# Nanobody mutations at a mixed polar and nonpolar site on a KTSC domain

A surface that mixes charged loops, polar strand residues and partly hydrophobic helices poses a chemical problem: a binder must bury nonpolar atoms while compensating polar groups for the water they lose. The target here, a KTSC domain-containing protein from Burkholderiales, presents such a surface.

Target sequence: MRFLALAAIAALYQVAAAETVQVKYHGAVSLDSFACSDVRENSDVSRICYDKAERYMVIQLKATNYHYCEIDAATVQALLSSSSKRQFFQSRIRGSGSDGPFDCRTHPIPKKYRQ

Starting nanobody: QVQLVETGGGLVQPGGSLRLSCTASGFKVSNANMNWVRQAPGKGLEWLSGISAILDTTYYADSVKGRFTISRDNAKNTLYLQMNSLQPDDTAVYFCAKSRYFYPSGYSDVDYFDYWGQGTQVTVSS

This is the structural model for those sequences.
Amino acid sequence: MRFLALAAIAALYQVAAAETVQVKYHGAVSLDSFACSDVRENSDVSRICYDKAERYMVIQLKATNYHYCEIDAATVQALLSSSSKRQFFQSRIRGSGSDGPFDCRTHPIPKKYRQ
Amino acid sequence: QVQLVETGGGLVQPGGSLRLSCTASGFKVSNANMNWVRQAPGKGLEWLSGISAILDTTYYADSVKGRFTISRDNAKNTLYLQMNSLQPDDTAVYFCAKSRYFYPSGYSDVDYFDYWGQGTQVTVSS
Repeated sequence: MRFLALAAIAALYQVAAAETVQVKYHGAVSLDSFACSDVRENSDVSRICYDKAERYMVIQLKATNYHYCEIDAATVQALLSSSSKRQFFQSRIRGSGSDGPFDCRTHPIPKKYRQ
Repeated sequence: QVQLVETGGGLVQPGGSLRLSCTASGFKVSNANMNWVRQAPGKGLEWLSGISAILDTTYYADSVKGRFTISRDNAKNTLYLQMNSLQPDDTAVYFCAKSRYFYPSGYSDVDYFDYWGQGTQVTVSS
């Protein structure tokens, strides 16, 4: 019994499946390498996930996931700390849409997340 | 399934030190908002420290700031609490806990913690 606890912990850890989400206009993205936080406030932003090594963010607005590329850790920290995450996202991250500072159409999607 | 197991508690003299460990299974501690909480005899839950999922920002309650240090070892999937300058009023059961939520003010509400360990006893006595 006691020796099974160590093996069971290791087996459960290895069997745990990574969450996958659907990113709008892109497809399935595994969150295995992301750090995620849900947003507790009544806000259109419901979840923020960030892969720091790849500088790649997946953000959930209501029920839809969007992605942002070459986004630096300082910007993600400022989003997390903002009093209005919707307003910060719109003005500082999305910007003018396809001309925005982190739009994945003009900033490359990391190789491990390409379809 | 998520599981948290605390170890490293024990008896220590005033002014002494202990390091608590919290080994996780079912998720990566590096990707989660992790916390330490204690419950002294006859008292309620007291949040002590947290480390954020995103960017590893650390937070401390005023009662432990400067004496306690939270850290994690991703290779061992383990959260730590280094406790220095322990005093008798630090006597409590210590829990690690996982939260889905980020708390940017440096204080976490224990009502929103999703998973808890069974705790480890720390006793500070001469």

All structures and binding effects described here are predicted by computation, and none is measured experimentally. Numbering is sequential along each chain and follows no antibody scheme. Each variant mutates the binding loops (CDRs) of the running best, initially the starting nanobody, and is discarded unless stated otherwise.

## 1. p.Lys28Thr and p.Pro104Asp

This pair is expected to hurt. It removes a positive charge from CDR1 and adds a negative one to CDR3. Neither the starting nanobody nor the variant docks reliably, so contacts cannot explain the difference.

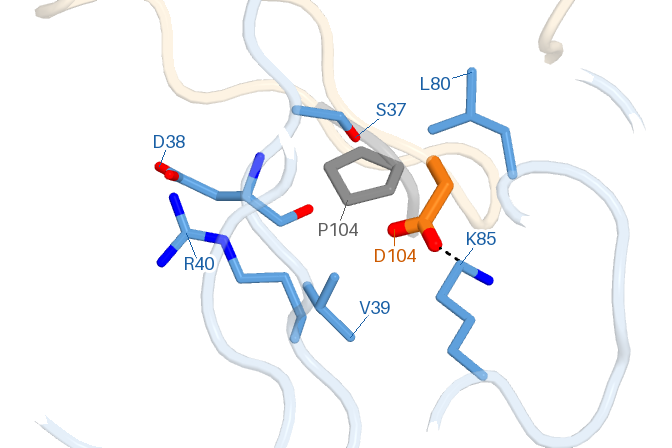
p.Pro104Asp near target Arg40 and Lys85, with the old binder overlaid on the new pose (old side chain gray, new orange, target residues blue). Throughout, dashed lines are the polar contacts of just the one model drawn; the description keeps to bonds found in a majority of the models.

## 2. p.Asn31Lys and p.Tyr101Ile

These mutations are predicted to strengthen binding and are carried forward. A well-defined complex emerges: binder Lys31 hydrogen-bonds to the backbone of target Asp32, and binder Ile101 rests against target Asp38 and Arg40. Lysine's reach and isoleucine's smaller bulk may both contribute.

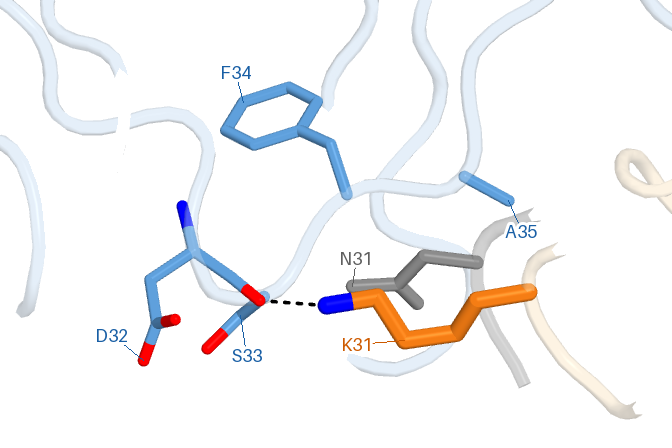
p.Asn31Lys beside target Asp32 to Ala35.

## 3. p.Leu55Ile and p.Thr57Gly

The variant is inferior by the score. In the running best, CDR2 Leu55 lies against target Tyr50, Lys52, Ala73, Val76 and Gln77, while binder Thr57 hydrogen-bonds to that glutamine. The variant's placement is uncertain. Glycine lacks the bonding hydroxyl, and isoleucine's earlier branching may suit this largely helical patch less well.

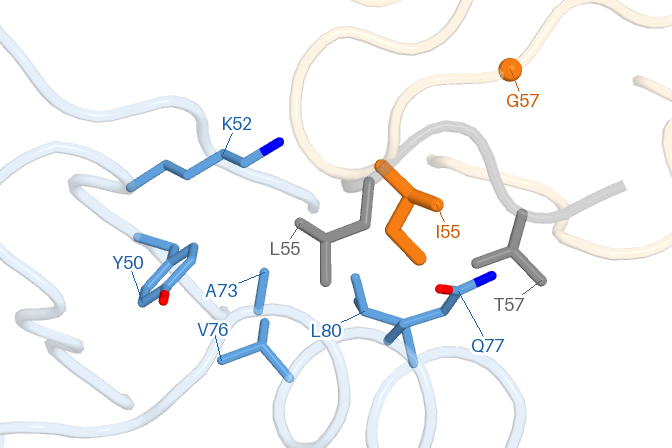
p.Leu55Ile and p.Thr57Gly near target Tyr50, Val76 and Gln77.

## 4. p.Lys31Val and p.Ala53Lys

Together these are predicted to weaken binding greatly, and no dependable pose remains. Valine cannot reproduce the lysine side chain's bond to target Asp32. Binder Ala53 grazes target Ala35, Cys36 and Ser37, so a long lysine there may crowd the strand.

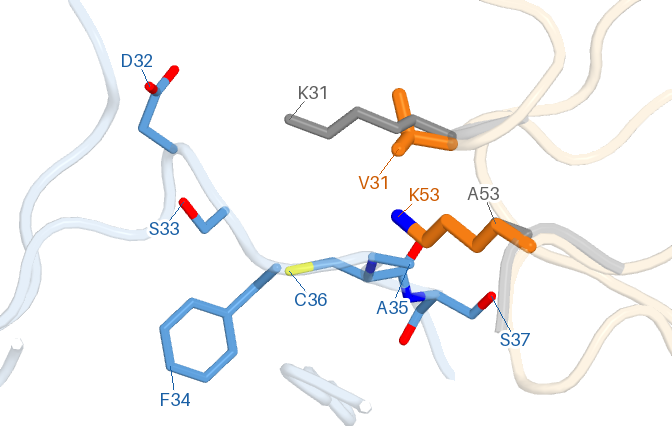
p.Ala53Lys and p.Lys31Val, overlaid on the earlier pose, beside target Asp32 to Ser37.

## 5. p.Ala53Gly and p.Phe102Ser

This combination is expected to help and joins the running best. Binder Phe102 only brushes target Ser37 and Asp38, whereas its replacement makes a backbone hydrogen bond with Ser37. Binder Gly53 lightly touches target Ala35.

Nearby, binder Asn33 switches its hydrogen bond from target Ser37 to the Cys36 backbone, binder Lys31 trades its bond for packing against target Ala35, and binder Ile54 leaves target Ile48. Smaller side chains may let the loops resettle along the strand.

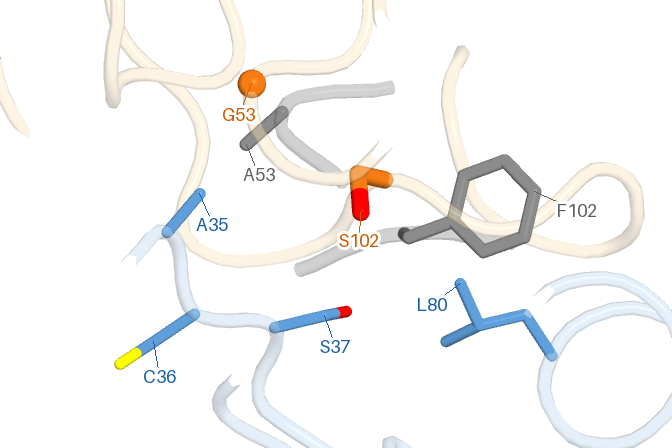
p.Phe102Ser and p.Ala53Gly near target Ala35, Cys36 and Ser37.

## 6. p.Arg100Thr, p.Ser105Asp and p.Gly106Glu

The variant is far inferior by the score and cannot be placed reliably. Binder Arg100 holds target Asp38 through packing, a salt bridge and a bond between backbones, and threonine cannot preserve the charge pairing. Binder Ser105 and Gly106 sit by target Arg40, yet making them acidic evidently does not rescue the variant.

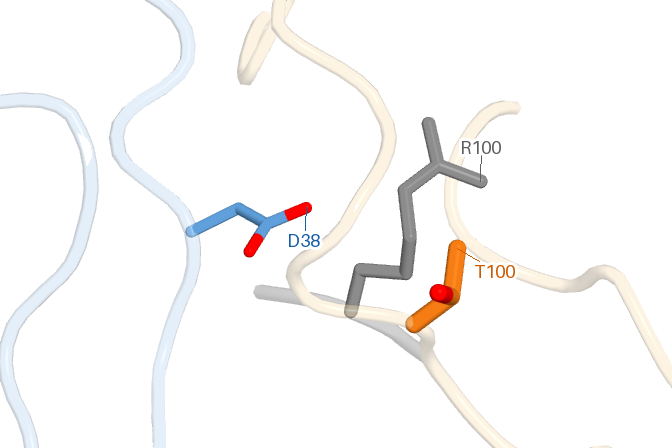
p.Arg100Thr, overlaid on the earlier pose, beside target Asp38.

## 7. p.Lys31Thr, p.Tyr107Lys and p.Asp111Gly

This variant is superior by the score and becomes the running best. Packing at binder position 31 shifts from target Ser33 and Ala35 to Phe34 and Ala35. Binder positions 107 and 111 make no persistent contact before or after, so the interface explains little. Altered CDR3 charge or flexibility may matter.

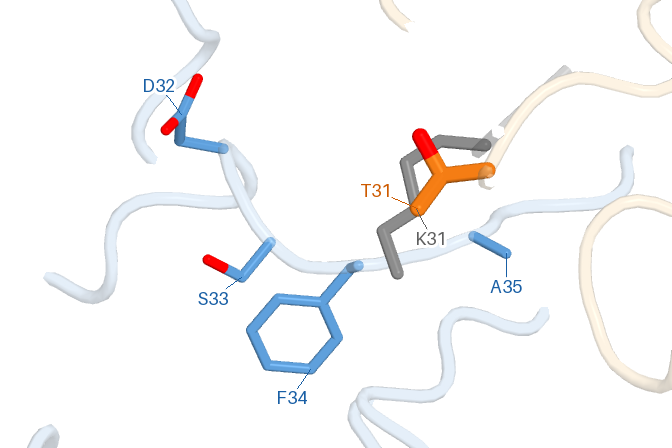
p.Lys31Thr beside target Ser33, Phe34 and Ala35.

## 8. p.Tyr103Phe and p.Tyr112Phe

Removing these two hydroxyls is expected to hurt substantially. Binder Tyr103 hydrogen-bonds with target Arg40 and packs against it and Lys85, whereas phenylalanine only skims the arginine. Binder Phe112 keeps its predecessor's packing there, but the distant bond from binder Thr57 to target Gln77 disappears. Losing polar contacts without replacement plausibly explains the cost.

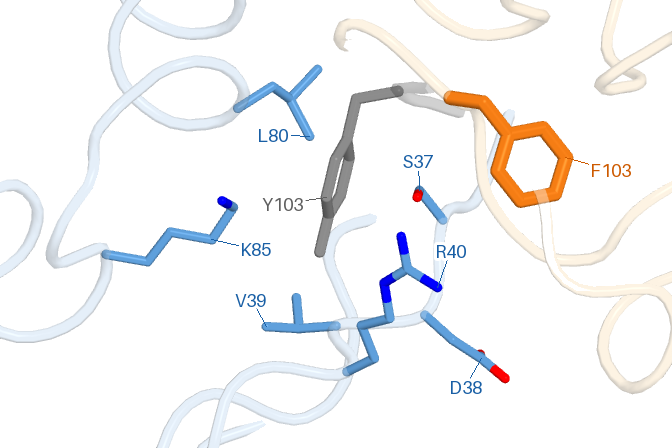
p.Tyr103Phe near target Arg40 and Lys85.

## 9. p.Gly26Phe, p.Ile101Arg and p.Tyr112Asp

These mutations are predicted to weaken binding sharply, leaving the complex ill-defined. Binder Ile101 and Tyr112 lean on target Asp38 and Arg40, respectively, and nominally complementary charges may be poor substitutes for that fit. Added bulk at binder position 26, previously just touching target Ala16, could also be responsible.

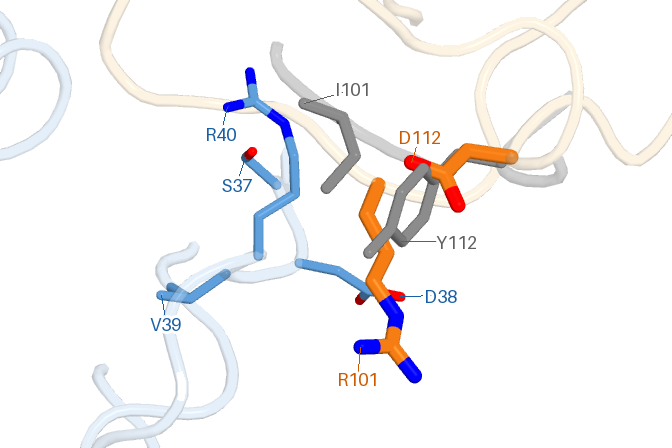
p.Ile101Arg and p.Tyr112Asp, overlaid on the earlier pose, near target Asp38 and Arg40.

## 10. p.Gly26Leu, p.Asn33Ile and p.Leu55Val

The result is markedly inferior by the score. Binder position 33 exchanges its hydrogen bond to target Cys36 for packing against Ser37. Binder Val55 meets target Val76 instead of Ala73, keeping Gln77, and binder Leu26 makes only glancing contacts.

Binder Pro104 gains target Ser81, but binder Ser102 and Asp109 lose contacts with target Ser37 and Arg40, respectively. The new packing seems not to repay the lost strand hydrogen bonds.

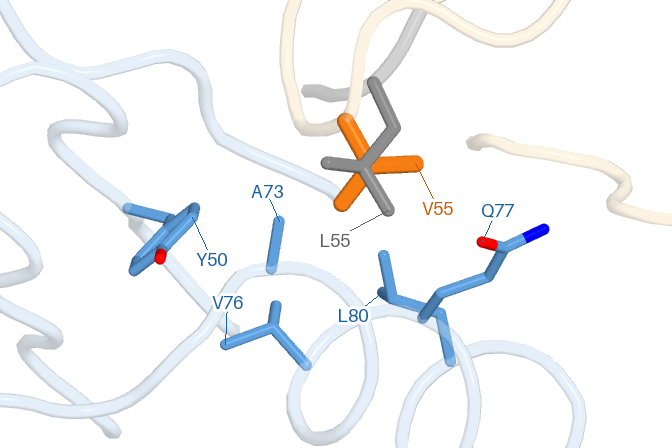
p.Leu55Val near target Ala73, Val76 and Gln77.

## 11. p.Ile101Met, p.Ser105Asp and p.Tyr112Leu

This set is expected to hurt severely, and it yields no trustworthy pose. Methionine and leucine, though hydrophobic, may lack the shapes that fit against target Asp38 and Arg40. The acid at binder position 105, on the fringe of that arginine, confounds this reading.

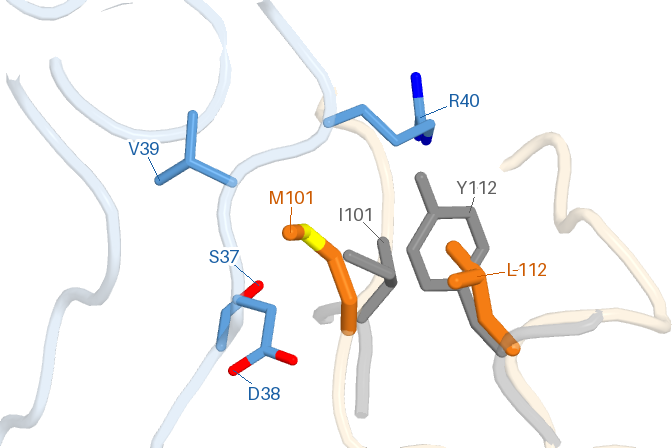
p.Ile101Met and p.Tyr112Leu, overlaid on the earlier pose, beside target Ser37 to Arg40.

## 12. p.Thr31Lys and p.Tyr103Phe

The pair is predicted to weaken binding. Binder Lys31 adds target Ser33 to its position's contacts, but binder Phe103 retains no stable contact and binder Asp109 stops packing against target Arg40. Losses around that arginine probably outweigh the CDR1 gain.

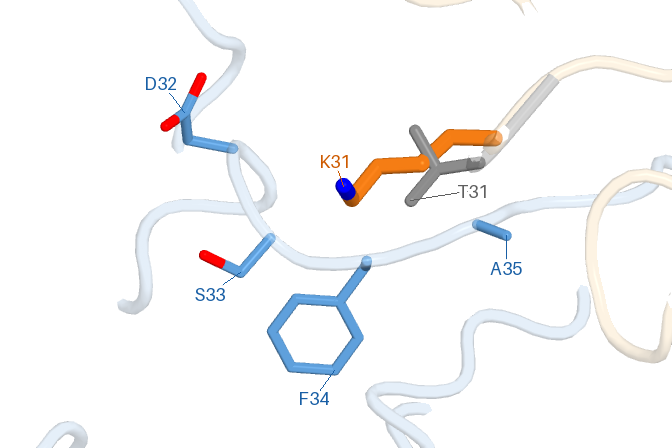
p.Thr31Lys beside target Asp32 to Ala35.

## 13. p.Leu55Gly and p.Tyr103Pro

This variant is far inferior by the score and has no settled orientation. Glycine removes the side chain that meets target Ala73 and Gln77, while proline lacks the hydrogen-bond donors that tyrosine offers near target Arg40. The two effects are not separated here.

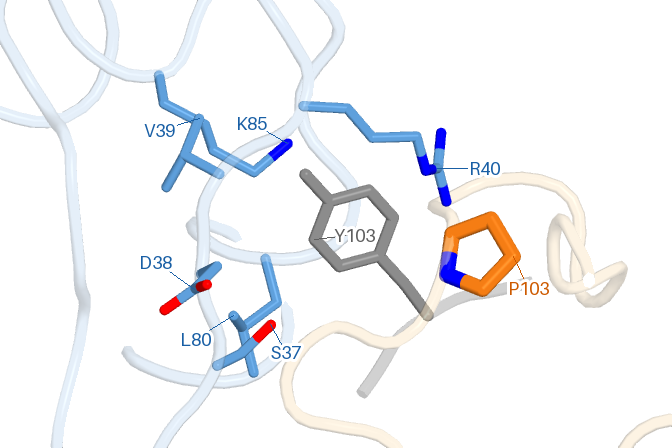
p.Tyr103Pro, overlaid on the earlier pose, near target Arg40 and Lys85.

## 14. p.Lys28His, p.Tyr103Met and p.Ser105Asp

These changes are expected to hurt. Binder position 28 loses its salt bridge to target Asp32, consistent with histidine being mostly neutral. Binder Met103 keeps a backbone bond to target Arg40 but loses tyrosine's other contacts. Binder Asp105 remains marginal to that arginine, apparently offering no compensation.

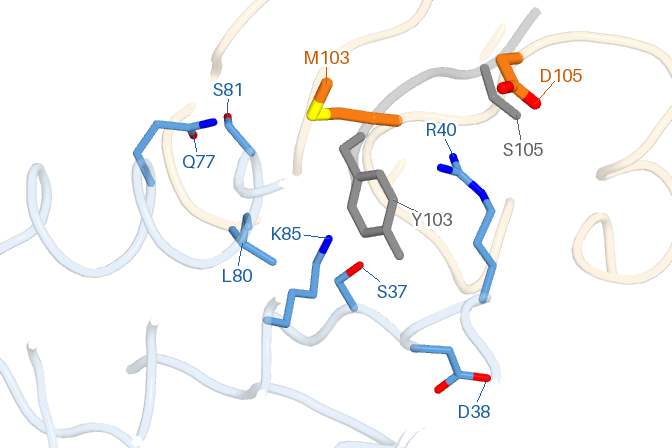
p.Tyr103Met and p.Ser105Asp near target Arg40, Ser81 and Lys85.

## 15. p.Thr31Lys, p.Ser52Gly and p.Tyr103Pro

This combination is predicted to strengthen binding and is kept. Binder Lys31 regains its bond to the backbone of target Asp32. Binder Pro103 gives up tyrosine's contacts, and binder position 52 has no lasting contact either way.

Elsewhere, binder Asn33 returns from target Cys36 to Ser37, while binder Ile54 and Leu55 gain target Ile48 and Lys52, respectively. Binder Ser102 loses its backbone bond and binder Asp109 its packing. Glycine and proline may reshape the loops enough to offset the losses, though no single mutation can be credited.

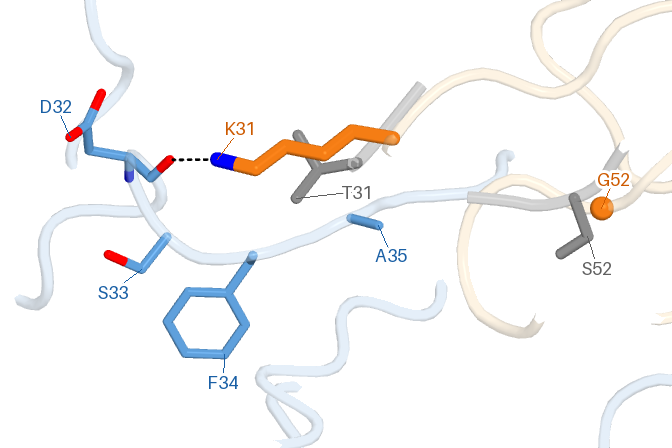
p.Thr31Lys and p.Ser52Gly with target Asp32 to Ala35.

## The resulting design and the site's preferences

Variant 15 is the overall best, far superior to the start by the score, with a confidently modelled interface. It carries p.Asn31Lys, p.Ser52Gly, p.Ala53Gly, p.Tyr101Ile, p.Phe102Ser, p.Tyr103Pro, p.Tyr107Lys and p.Asp111Gly.

Final sequence: QVQLVETGGGLVQPGGSLRLSCTASGFKVSKANMNWVRQAPGKGLEWLSGIGGILDTTYYADSVKGRFTISRDNAKNTLYLQMNSLQPDDTAVYFCAKSRISPPSGKSDVGYFDYWGQGTQVTVSS

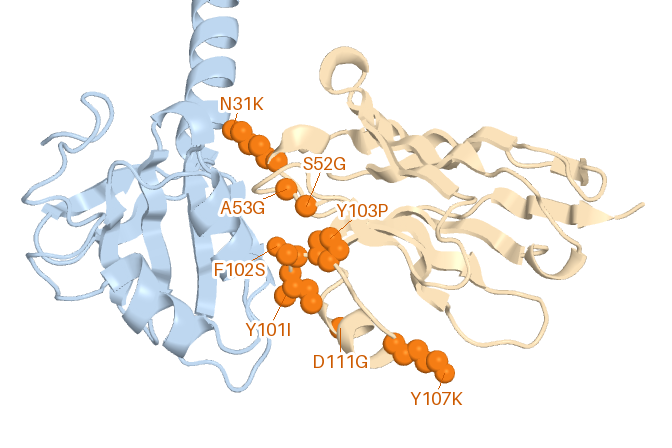
The final complex, with the target pale blue, the binder pale orange and side chains that differ from the start as orange spheres.

The predictions favor aliphatic side chains, binder Ile54 and Leu55, over the patch around target Ile48, Tyr50 and Val76, with binder Thr57 and Tyr59 hydrogen-bonding to target Gln77. Small polar binder residues, Asn33 and Ser102, suit target Ser37. Binder Arg100 and Asp109 pair with the opposite charges of target Asp38 and Arg40, supported by packing from binder Ile101 and Tyr112. Binder position 31 accepts lysine or threonine.

Judging from combined mutations, the predictions disfavor bulk at binder position 53, replacing Leu55, Arg100 or Tyr112, an acid at 105, and giving up Tyr103's contacts without compensating gains elsewhere.